Client: The target is a ribosomal protein eL8/eL30/eS12/Gadd45 domain-containing protein: MDLKKIIKDAVRDDRAILGYDKTMKELKTKKPKMIIHANNLPKEKLENITHNSKLLGVDVKEYPDDNVNLGLFCGKPFSVSVLAIKGSEK

The starting binder is a nanobody: QVQLVESGGGMVQPGGSLRLSCAASGFTVIDYYMSWVRRAPGKGPEWVSTIKPGTSKTSYADSVKGRFTISRDNAKNTLYLQMNSLKPEDTALYYCTAFPPVLVGLDGPAIGYWGQGTQVTVSS

Folding the sequences together gives this model.
């Protein structure tokens, strides 16, 4: 599946959680379907995302551009380093 | 005070060309992420192209690759979008945007600046 289409659809449908802190909160309280990060996410933050996602079996994908372009792609006036695609409420 | 003023829009037939300009004041365009974003009737904003600060590195949406070219003139503090081989699907209000560099790889409170837009209409 095209990663850009997945992000675009999720933002349109209000199923995207944008930002590192919000994504970490989502991981702690729910099981998101997927995590997507900008290609310049600092190493420490990427390691935290990867560790917690692996524990929950959540897919992690790299967006092929930096945080500013990911934010612009999401149609937002702010940079986005990490986002989560919401999963089922179960 | 930051100001972005777009110009160069208009009506053009399919296959035609236009060059959009964005005159910037209150900051230096080489220091910012400079982008074009468009909004077609009934659609949300769509990112078109970016030129990164301090470099000539550029990126383009798949829908415009090979047809559009982003550039800047640092002496005139101006951003350009050369649009060739225009299609009816390119009809939109085109915005110039500026994003100050934030901390590398972080979520940013950096608020992007937007111009008022310039209309491009491609019709037979």
């Amino acid at each position: 599946m095209d990663l850009k289409k997945i992000i675009k659809d999720a933002v349109r449908d209000d199923r995207a959680i944008l930002g590192y802190d919000k994504t970490m909160k989502e991981l702690k309280t729910k099981k998101p379907k997927m995590i997507i990060h900008a290609n310049n996410l600092p190493k420490e933050k990427l390691e935290n995302i990867t560790h917690n996602s692996k524990l929950l079996g959540v897919d992690v994908k790299e967006y092929p551009d930096d945080n500013v372009n990911l934010g612009l792609f999401c149609g937002k006036p702010f940079s986005v380093s990490v986002l989560a695609i919401k999963g089922s409420e179960k | 005070q930051v100001q972005l003023v777009e110009s160069g829009g208009g009506m053009v037939q399919p296959g035609g060309s236009l060059r959009l300009s964005c005159a910037a004041s209150g900051f230096t365009v080489i220091d910012y992420y400079m982008s074009w974003v468009r909004r077609a009737p009934g659609k949300g904003p769509e990112w078109v192209s970016t030129i990164k600060p301090g470099t000539s590195k550029t990126s383009y949406a798949d829908s415009v690759k090979g047809r559009f070219t982003i550039s800047r003139d640092n002496a005139k503090n101006t951003l350009y979008l050369q649009m060739n081989s225009l299609k009816p699907e390119d009809t939109a209000l085109y915005y110039c945007t500026a994003f100050p560099p934030v901390l590398v790889g972080l979520d940013g409170p950096a608020i992007g600046y937007w111009g008022q837009g310039t209309q491009v209409t491609v019709s037979s």

What is the site like?

Consultant: With each chain numbered sequentially, not by an antibody scheme, the target offers acidic Asp21, Asp65 and Asp66, basic Lys45, polar Asn67, Ser79 and Ser81, and nonpolar Val68, Leu72, Phe73, Pro77 and Phe78, spread over helices and loops. All structures and binding outcomes here are computed, not measured.

Client: The first candidate is Tyr33Val, in the binder's CDR1. What happens?

Consultant: The starting design has no reliable placement on the target, so Tyr33 has no assignable partners. The mutation is predicted to impair binding. This candidate cannot be placed either, leaving the result unexplained, and the start remains the running best.

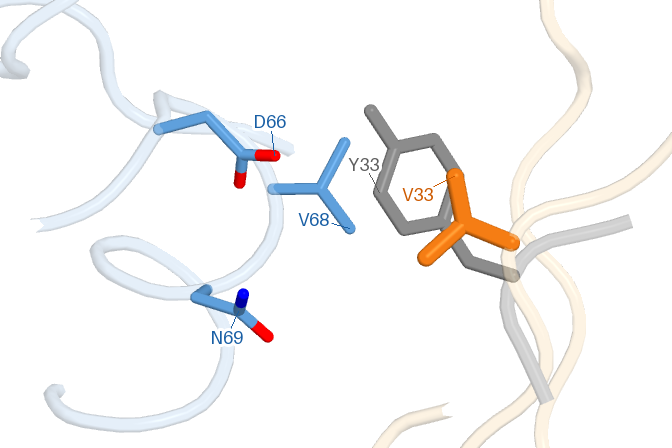
Tyr33Val is shown with the old side chain gray, the new one orange, and target Asp66, Val68 and Asn69 blue. Throughout, dashed lines are the polar contacts of just the one model drawn; some don't hold up in repeat predictions, and the text doesn't count them.

Client: What about Ser56Asp in CDR2, with Leu106Thr, Gly108Glu and Ile111Tyr in CDR3?

Consultant: The old contacts are again unknown. This set is predicted to improve binding greatly and becomes the running best. Tyr111 rests against target Pro77 and Phe78, and Thr106 makes a backbone hydrogen bond to target Asn67. Asp56 has no steady partner, while Glu108 sits near the like-charged target Asp21. The new aromatic ring may help anchor CDR3, but no mutation can be credited alone.

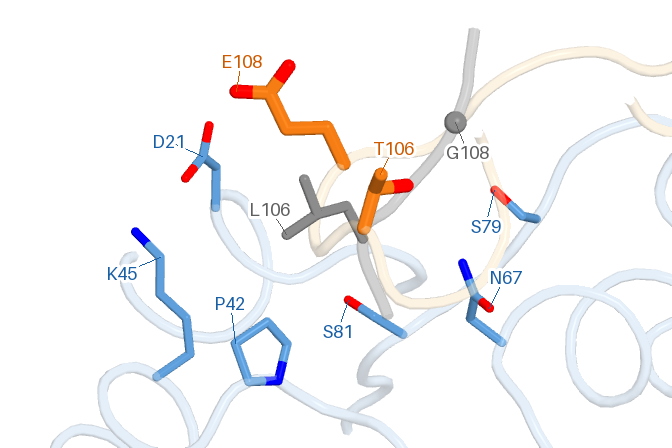
Leu106Thr and Gly108Glu are shown with target Asp21, Lys45 and Asn67.

Client: Building on that, how do Tyr111Met and Gly112Leu fare?

Consultant: Tyr111 lies on target Pro77 and Phe78, and Gly112 bonds backbone to backbone with that proline. The pair is predicted to impair binding severely. No dependable arrangement remains, perhaps because methionine lacks the flat ring or leucine crowds the close backbone approach.

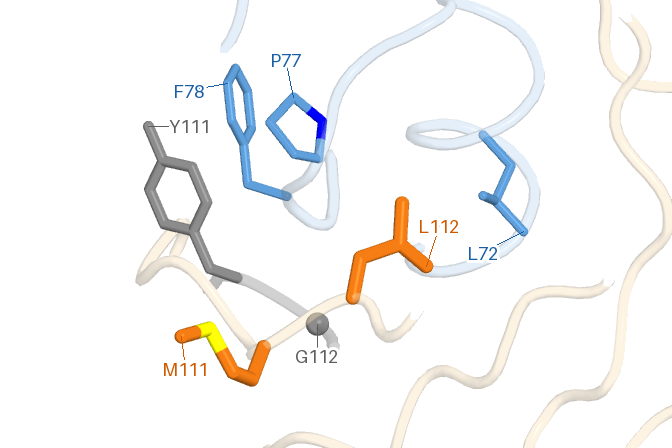
Tyr111Met and Gly112Leu appear beside target Leu72, Pro77 and Phe78.

Client: And Phe99Leu alone, in CDR3?

Consultant: Phe99 nestles against target Val68, Leu72, Phe78 and Ser79. Leucine is predicted to impair binding greatly, and the binder's placement becomes uncertain. Being hydrophobic is apparently insufficient: this patch probably needs the ring's size and shape.

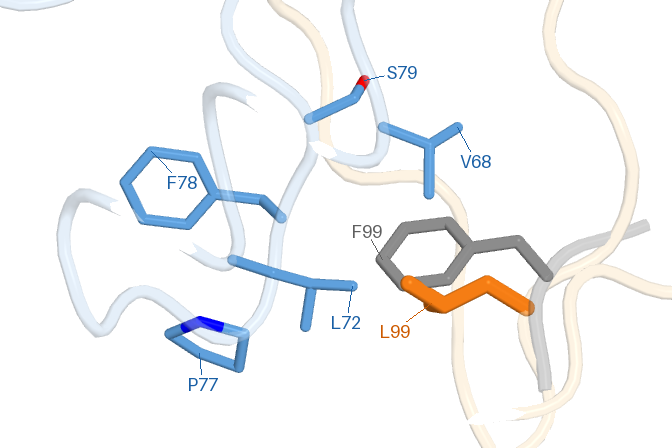
Phe99Leu is shown with target Val68, Leu72 and Phe78.

Client: What does Lys52Tyr do in CDR2?

Consultant: Lys52 forms salt bridges with target Asp65 and Asp66. Replacing it is predicted to impair binding sharply, with no clear docking. A neutral ring presumably cannot stand in for a positive charge beside two acids.

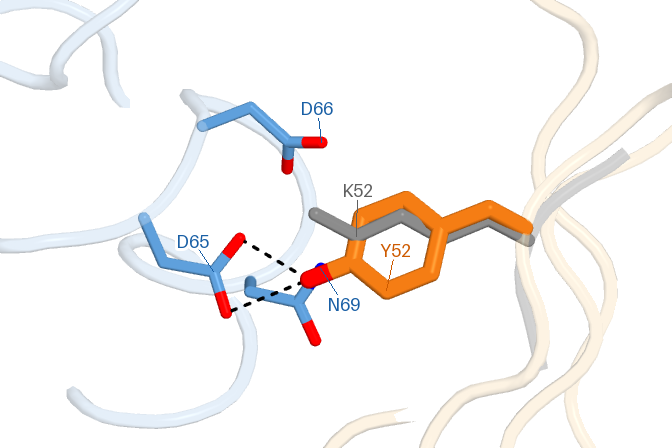
Lys52Tyr appears with target Asp65, Asp66 and Asn69.

Client: Suppose Phe99Tyr comes with Tyr111Leu?

Consultant: Both original rings touch target Phe78, with Phe99 also on Val68, Leu72 and Ser79, and Tyr111 on Pro77. This candidate is predicted to impair binding greatly. Tyr99 keeps only target Val68 and Leu72, while Leu111 just grazes Pro77 and Phe78. Poorer coverage of that target loop is a plausible cause, and either mutation could contribute.

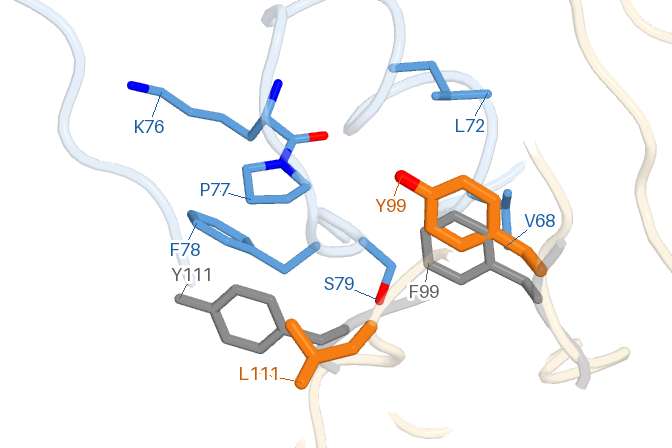
Phe99Tyr and Tyr111Leu are drawn with target Val68, Leu72, Pro77 and Phe78.

Client: How about Tyr33His with Phe99Ile?

Consultant: In the running best, Tyr33 leans on target Asp66 and Val68 and hydrogen bonds to Asp66 and the Asn69 backbone, while Phe99 covers the nonpolar patch. Together the mutations are predicted to impair binding heavily, leaving the complex ill defined. Both replacements are smaller and may fall short of those partners.

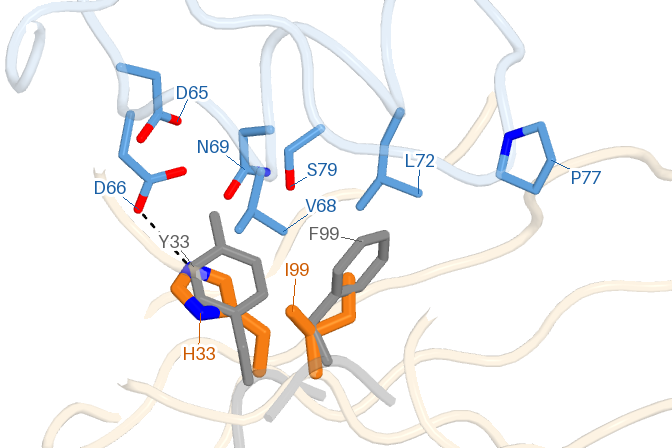
Tyr33His and Phe99Ile appear with target Asp66, Val68, Asn69 and Leu72.

Client: What if Tyr33Leu, Phe99Leu, Asp107Glu and Glu108Gln are combined?

Consultant: The two rings share target Val68. Asp107 has a salt bridge to target Lys45 and a backbone hydrogen bond to Ser81, and Glu108 neighbors target Asp21. The combination is predicted to impair binding greatly, with no trustworthy placement. Phe99Leu is already damaging alone, so this says little about the other mutations.

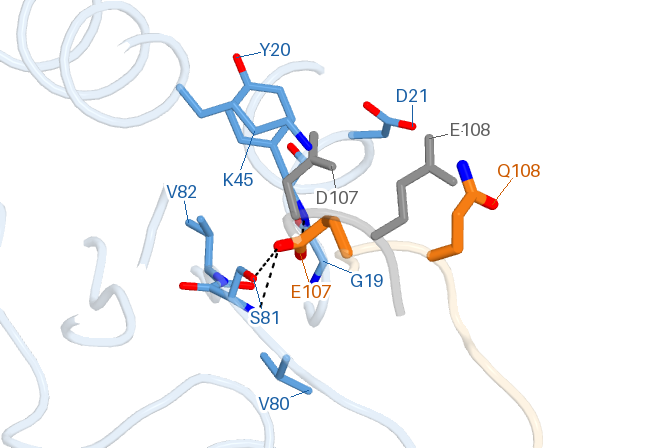
Asp107Glu and Glu108Gln are shown with target Asp21, Lys45 and Ser81.

Client: And Val104Glu with Tyr111Phe, both in CDR3?

Consultant: Val104 touches target Asp66, and Tyr111 covers target Pro77 and Phe78. These changes are predicted to impair binding severely, and the binder finds no settled position. Glutamate beside an aspartate suggests repulsion, though losing the tyrosine hydroxyl could also matter.

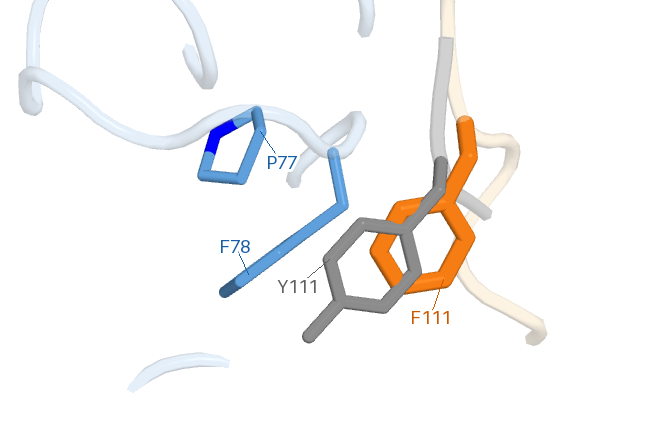
Tyr111Phe appears beside target Pro77 and Phe78.

Client: What comes of Pro101Lys with Tyr111Leu?

Consultant: Pro101, in CDR3, has no lasting target contact, whereas Tyr111 has its Pro77 and Phe78 partners on the target. The pair is predicted to impair binding greatly. The new contacts are unresolved, but losing the ring, or a proline that shapes the loop, could be responsible.

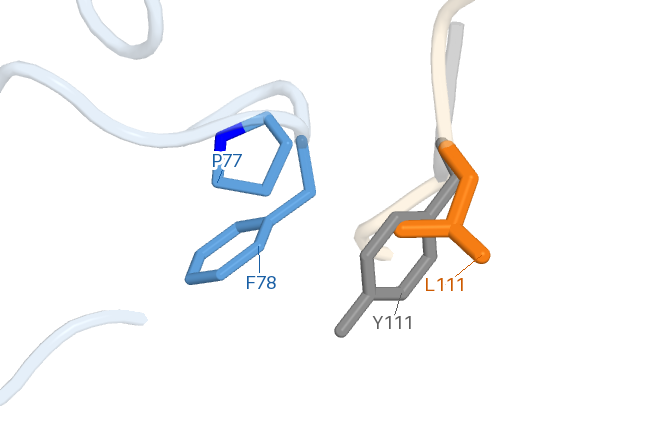
Tyr111Leu is drawn with target Pro77 and Phe78.

Client: Another candidate spans all three CDRs: Ile30Ser, Thr58Ile, Val102Pro and Thr106Gly. How does it compare?

Consultant: Of these, only Thr106 consistently engages the target, through its backbone bond to Asn67. The set is predicted to impair binding sharply. Pro102 gains target Val68 and Phe99 gains target Pro77, but Ser30, Ile58 and Gly106 hold nothing steadily. Backbone bonds also vanish from binder Leu103 and Gly105 to Asn67, and from Asp107 to target Ser81. Proline and glycine both alter backbone preferences, so CDR3 probably changes shape.

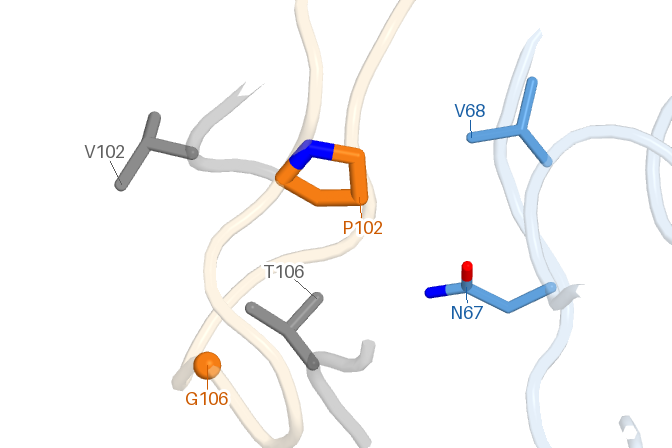
Thr106Gly and Val102Pro are shown with target Asn67 and Val68.

Client: How does Phe99Gly do by itself?

Consultant: The Phe99 ring spans target Val68 and Leu72 on a helix and Phe78 and Ser79 on a loop. Removing it is predicted to impair binding severely, and the binder can no longer be placed with confidence. Glycine has no side chain, so it likely leaves a gap in the interface, consistent with the leucine result.

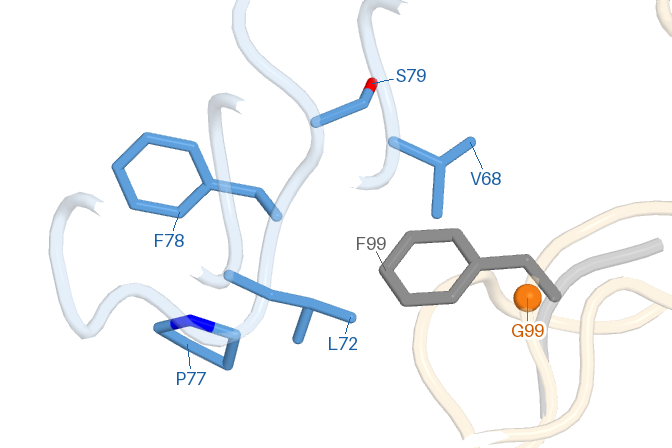
Phe99Gly is laid onto the earlier design's pose beside target Val68, Leu72 and Phe78.

Client: What about Gly105Ala and Pro109Val, in CDR3?

Consultant: Gly105 makes a backbone bond to target Asn67, and Pro109 sits against target Gly19 and Phe78. This pairing is predicted to impair binding greatly. Val109 retains only Phe78, and although binder Phe99 gains target Pro77, the backbone bonds to target Asn67 and Ser81 disappear. Modest side-chain changes seem able to displace a whole stretch of loop.

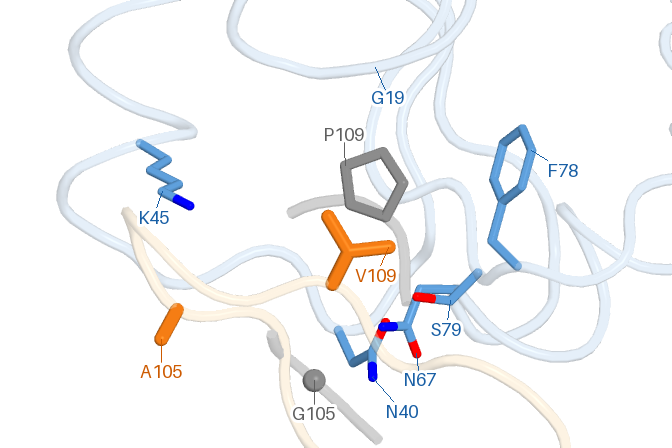
Gly105Ala and Pro109Val appear with target Gly19, Asn67 and Phe78.

Client: And Ile30Arg, in CDR1?

Consultant: Ile30 has no consistent partner on the target. The mutation is predicted to improve binding and is carried into the running best. Arg30 has no steady partner either, so the contacts do not explain the gain. A longer-range attraction to the target's acids is only a possibility.

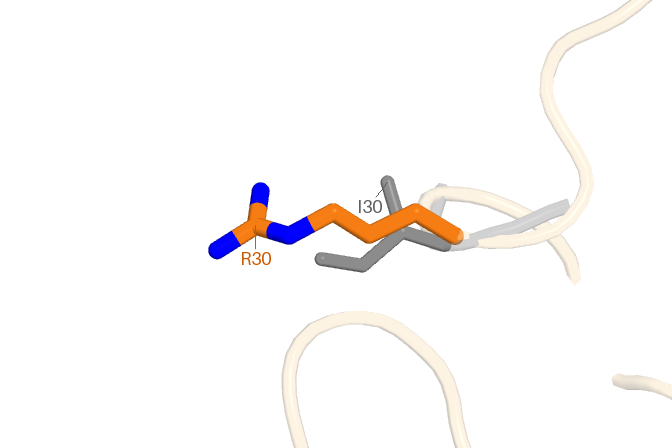
Ile30Arg is shown with no target residue close enough to draw.

Client: From there, what do Tyr33Asp, Thr106Asn, Asp107Gln and Pro109Met do?

Consultant: Tyr33 engages target Asp66 and Val68, Thr106 bonds to target Asn67, Asp107 holds target Lys45 and Ser81, and Pro109 meets target Gly19 and Phe78. The candidate is predicted to impair binding. Asp33 still touches Val68 but puts a negative charge beside Asp66. Asn106 and Gln107 only brush the target, and the Lys45 salt bridge is gone. There are gains too: Met109 keeps Phe78 and adds a backbone bond with target Ser79, while binder Glu108 trades target Asp21 for Gly19 and the Tyr20 backbone. The poorer charge matching may outweigh these.

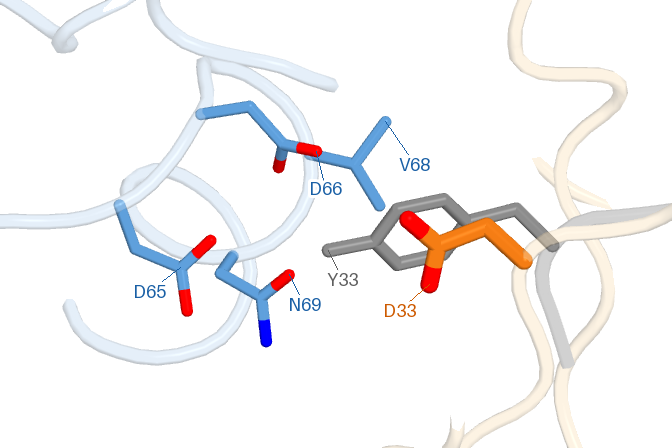
Tyr33Asp is drawn with target Asp65, Asp66 and Val68.

Client: How about Ser59Arg in CDR2, with Val102Thr in CDR3?

Consultant: Ser59 only skims target Asp65 and Asn69, and Val102 has no regular contact. These mutations are predicted to improve binding, and both join the running best. Arg59 forms a salt bridge with Asp65, an acid that binder Lys52 also engages, while Thr102 holds nothing steadily. The longer, positive side chain is the likelier cause, though it is not tested alone.

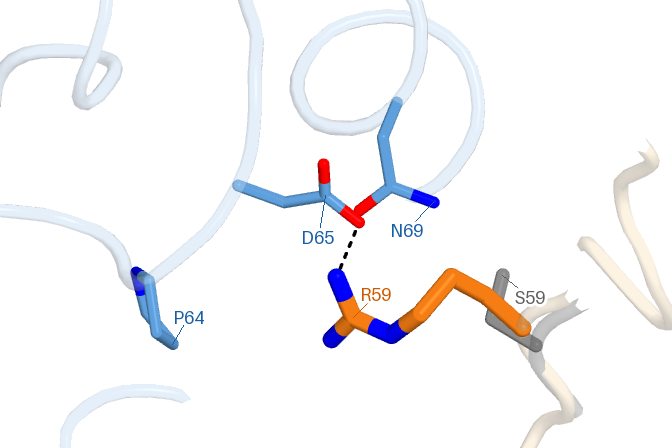
Ser59Arg appears with target Pro64, Asp65 and Asn69.

Client: What happens with Lys52Gly and Phe99Leu?

Consultant: Lys52 bridges target Asp65 and Asp66, and Phe99 presses on target Val68, Leu72 and Phe78. Changing both is predicted to impair binding heavily, leaving no reliable arrangement. This agrees with the single mutations at these positions, and Arg59 apparently cannot make up for the double loss.

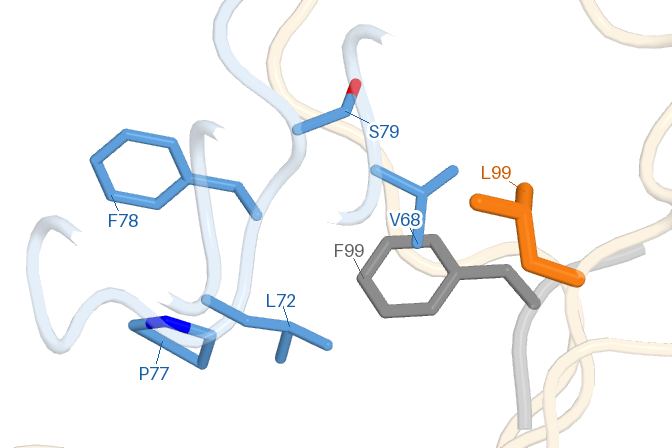
Phe99Leu is drawn beside target Val68, Leu72 and Phe78.

Client: And Glu108Gly alone?

Consultant: Glu108 lies close to the negative charge of target Asp21, but in the running best it also rests against that residue and hydrogen bonds to its backbone. Glycine is predicted to impair binding greatly. Gly108 just grazes target Ser79. Binder Thr50 picks up target Asn69 and Phe99 picks up target Pro77, yet Gly105, Asp107 and Pro109 lose their links to target Asn67, Ser81 and Gly19, respectively. The glutamate probably steadies the loop enough to outweigh any repulsion.

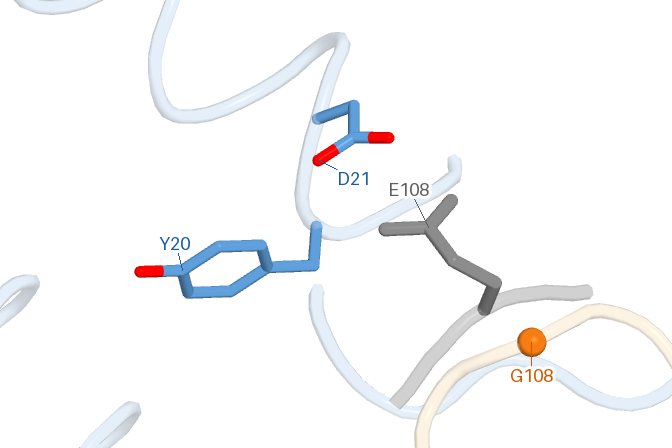
Glu108Gly is shown with target Tyr20 and Asp21.

Client: What does Asp107Asn do?

Consultant: Asp107 sits against target Lys45 in a salt bridge and makes a backbone bond to target Ser81. The swap is predicted to impair binding sharply. Asn107 keeps both the Lys45 contact and the Ser81 bond, but not the salt bridge. Since the two side chains are nearly the same size, the charge is very likely what matters.

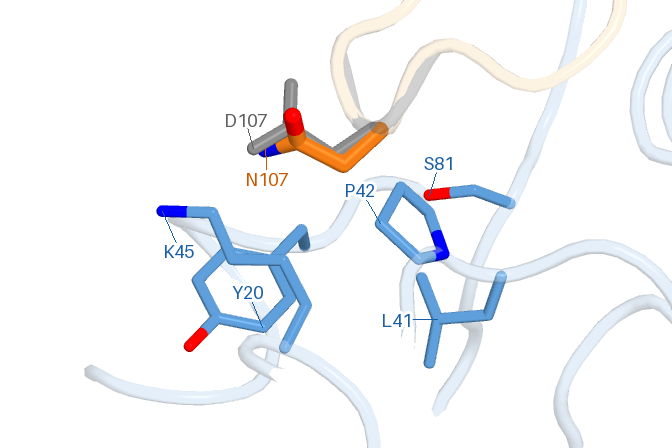
Asp107Asn appears with target Lys45 and Ser81.

Client: Which design is best overall?

Consultant: It carries Ile30Arg, Ser56Asp, Ser59Arg, Val102Thr, Leu106Thr, Gly108Glu and Ile111Tyr. Together they are predicted to improve binding greatly over the start, with a confidently modeled interface. Its sequence is: QVQLVESGGGMVQPGGSLRLSCAASGFTVRDYYMSWVRRAPGKGPEWVSTIKPGTDKTRYADSVKGRFTISRDNAKNTLYLQMNSLKPEDTALYYCTAFPPTLVGTDEPAYGYWGQGTQVTVSS

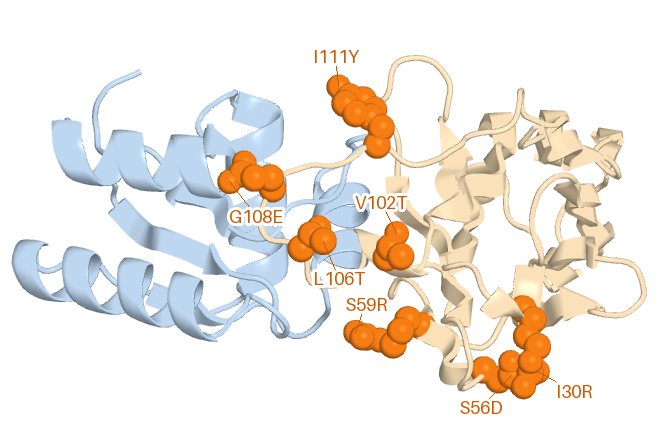
The whole final complex is shown with the target pale blue, the binder pale orange, and side chains that differ from the start as orange spheres.

Client: So what does this target want from a binder?

Consultant: The predictions favor aromatic cover for the target's nonpolar patch: binder Phe99 on Val68, Leu72 and Phe78, and binder Tyr111 on Pro77 and Phe78, with framework Trp47 and Trp114 alongside. Around that patch they favor matched charges, with Lys52 and Arg59 at the target's Asp65 and Asp66 pair, and Asp107 at target Lys45. Tyr33 supplies both a hydrogen bond to target Asp66 and a ring against Val68.

They also favor a CDR3 shape that lets the backbone of Leu103, Gly105 and Thr106 reach target Asn67, while Ala110 and Gly112 pair with target Ser79 and Pro77, and Glu108 holds the target's Asp21 backbone. They argue against shrinking the rings, neutralizing positions 52 or 107, and moving glycines or prolines into or out of CDR3. Acids next to target Asp66 also look unfavorable, though that evidence comes only from combined mutations.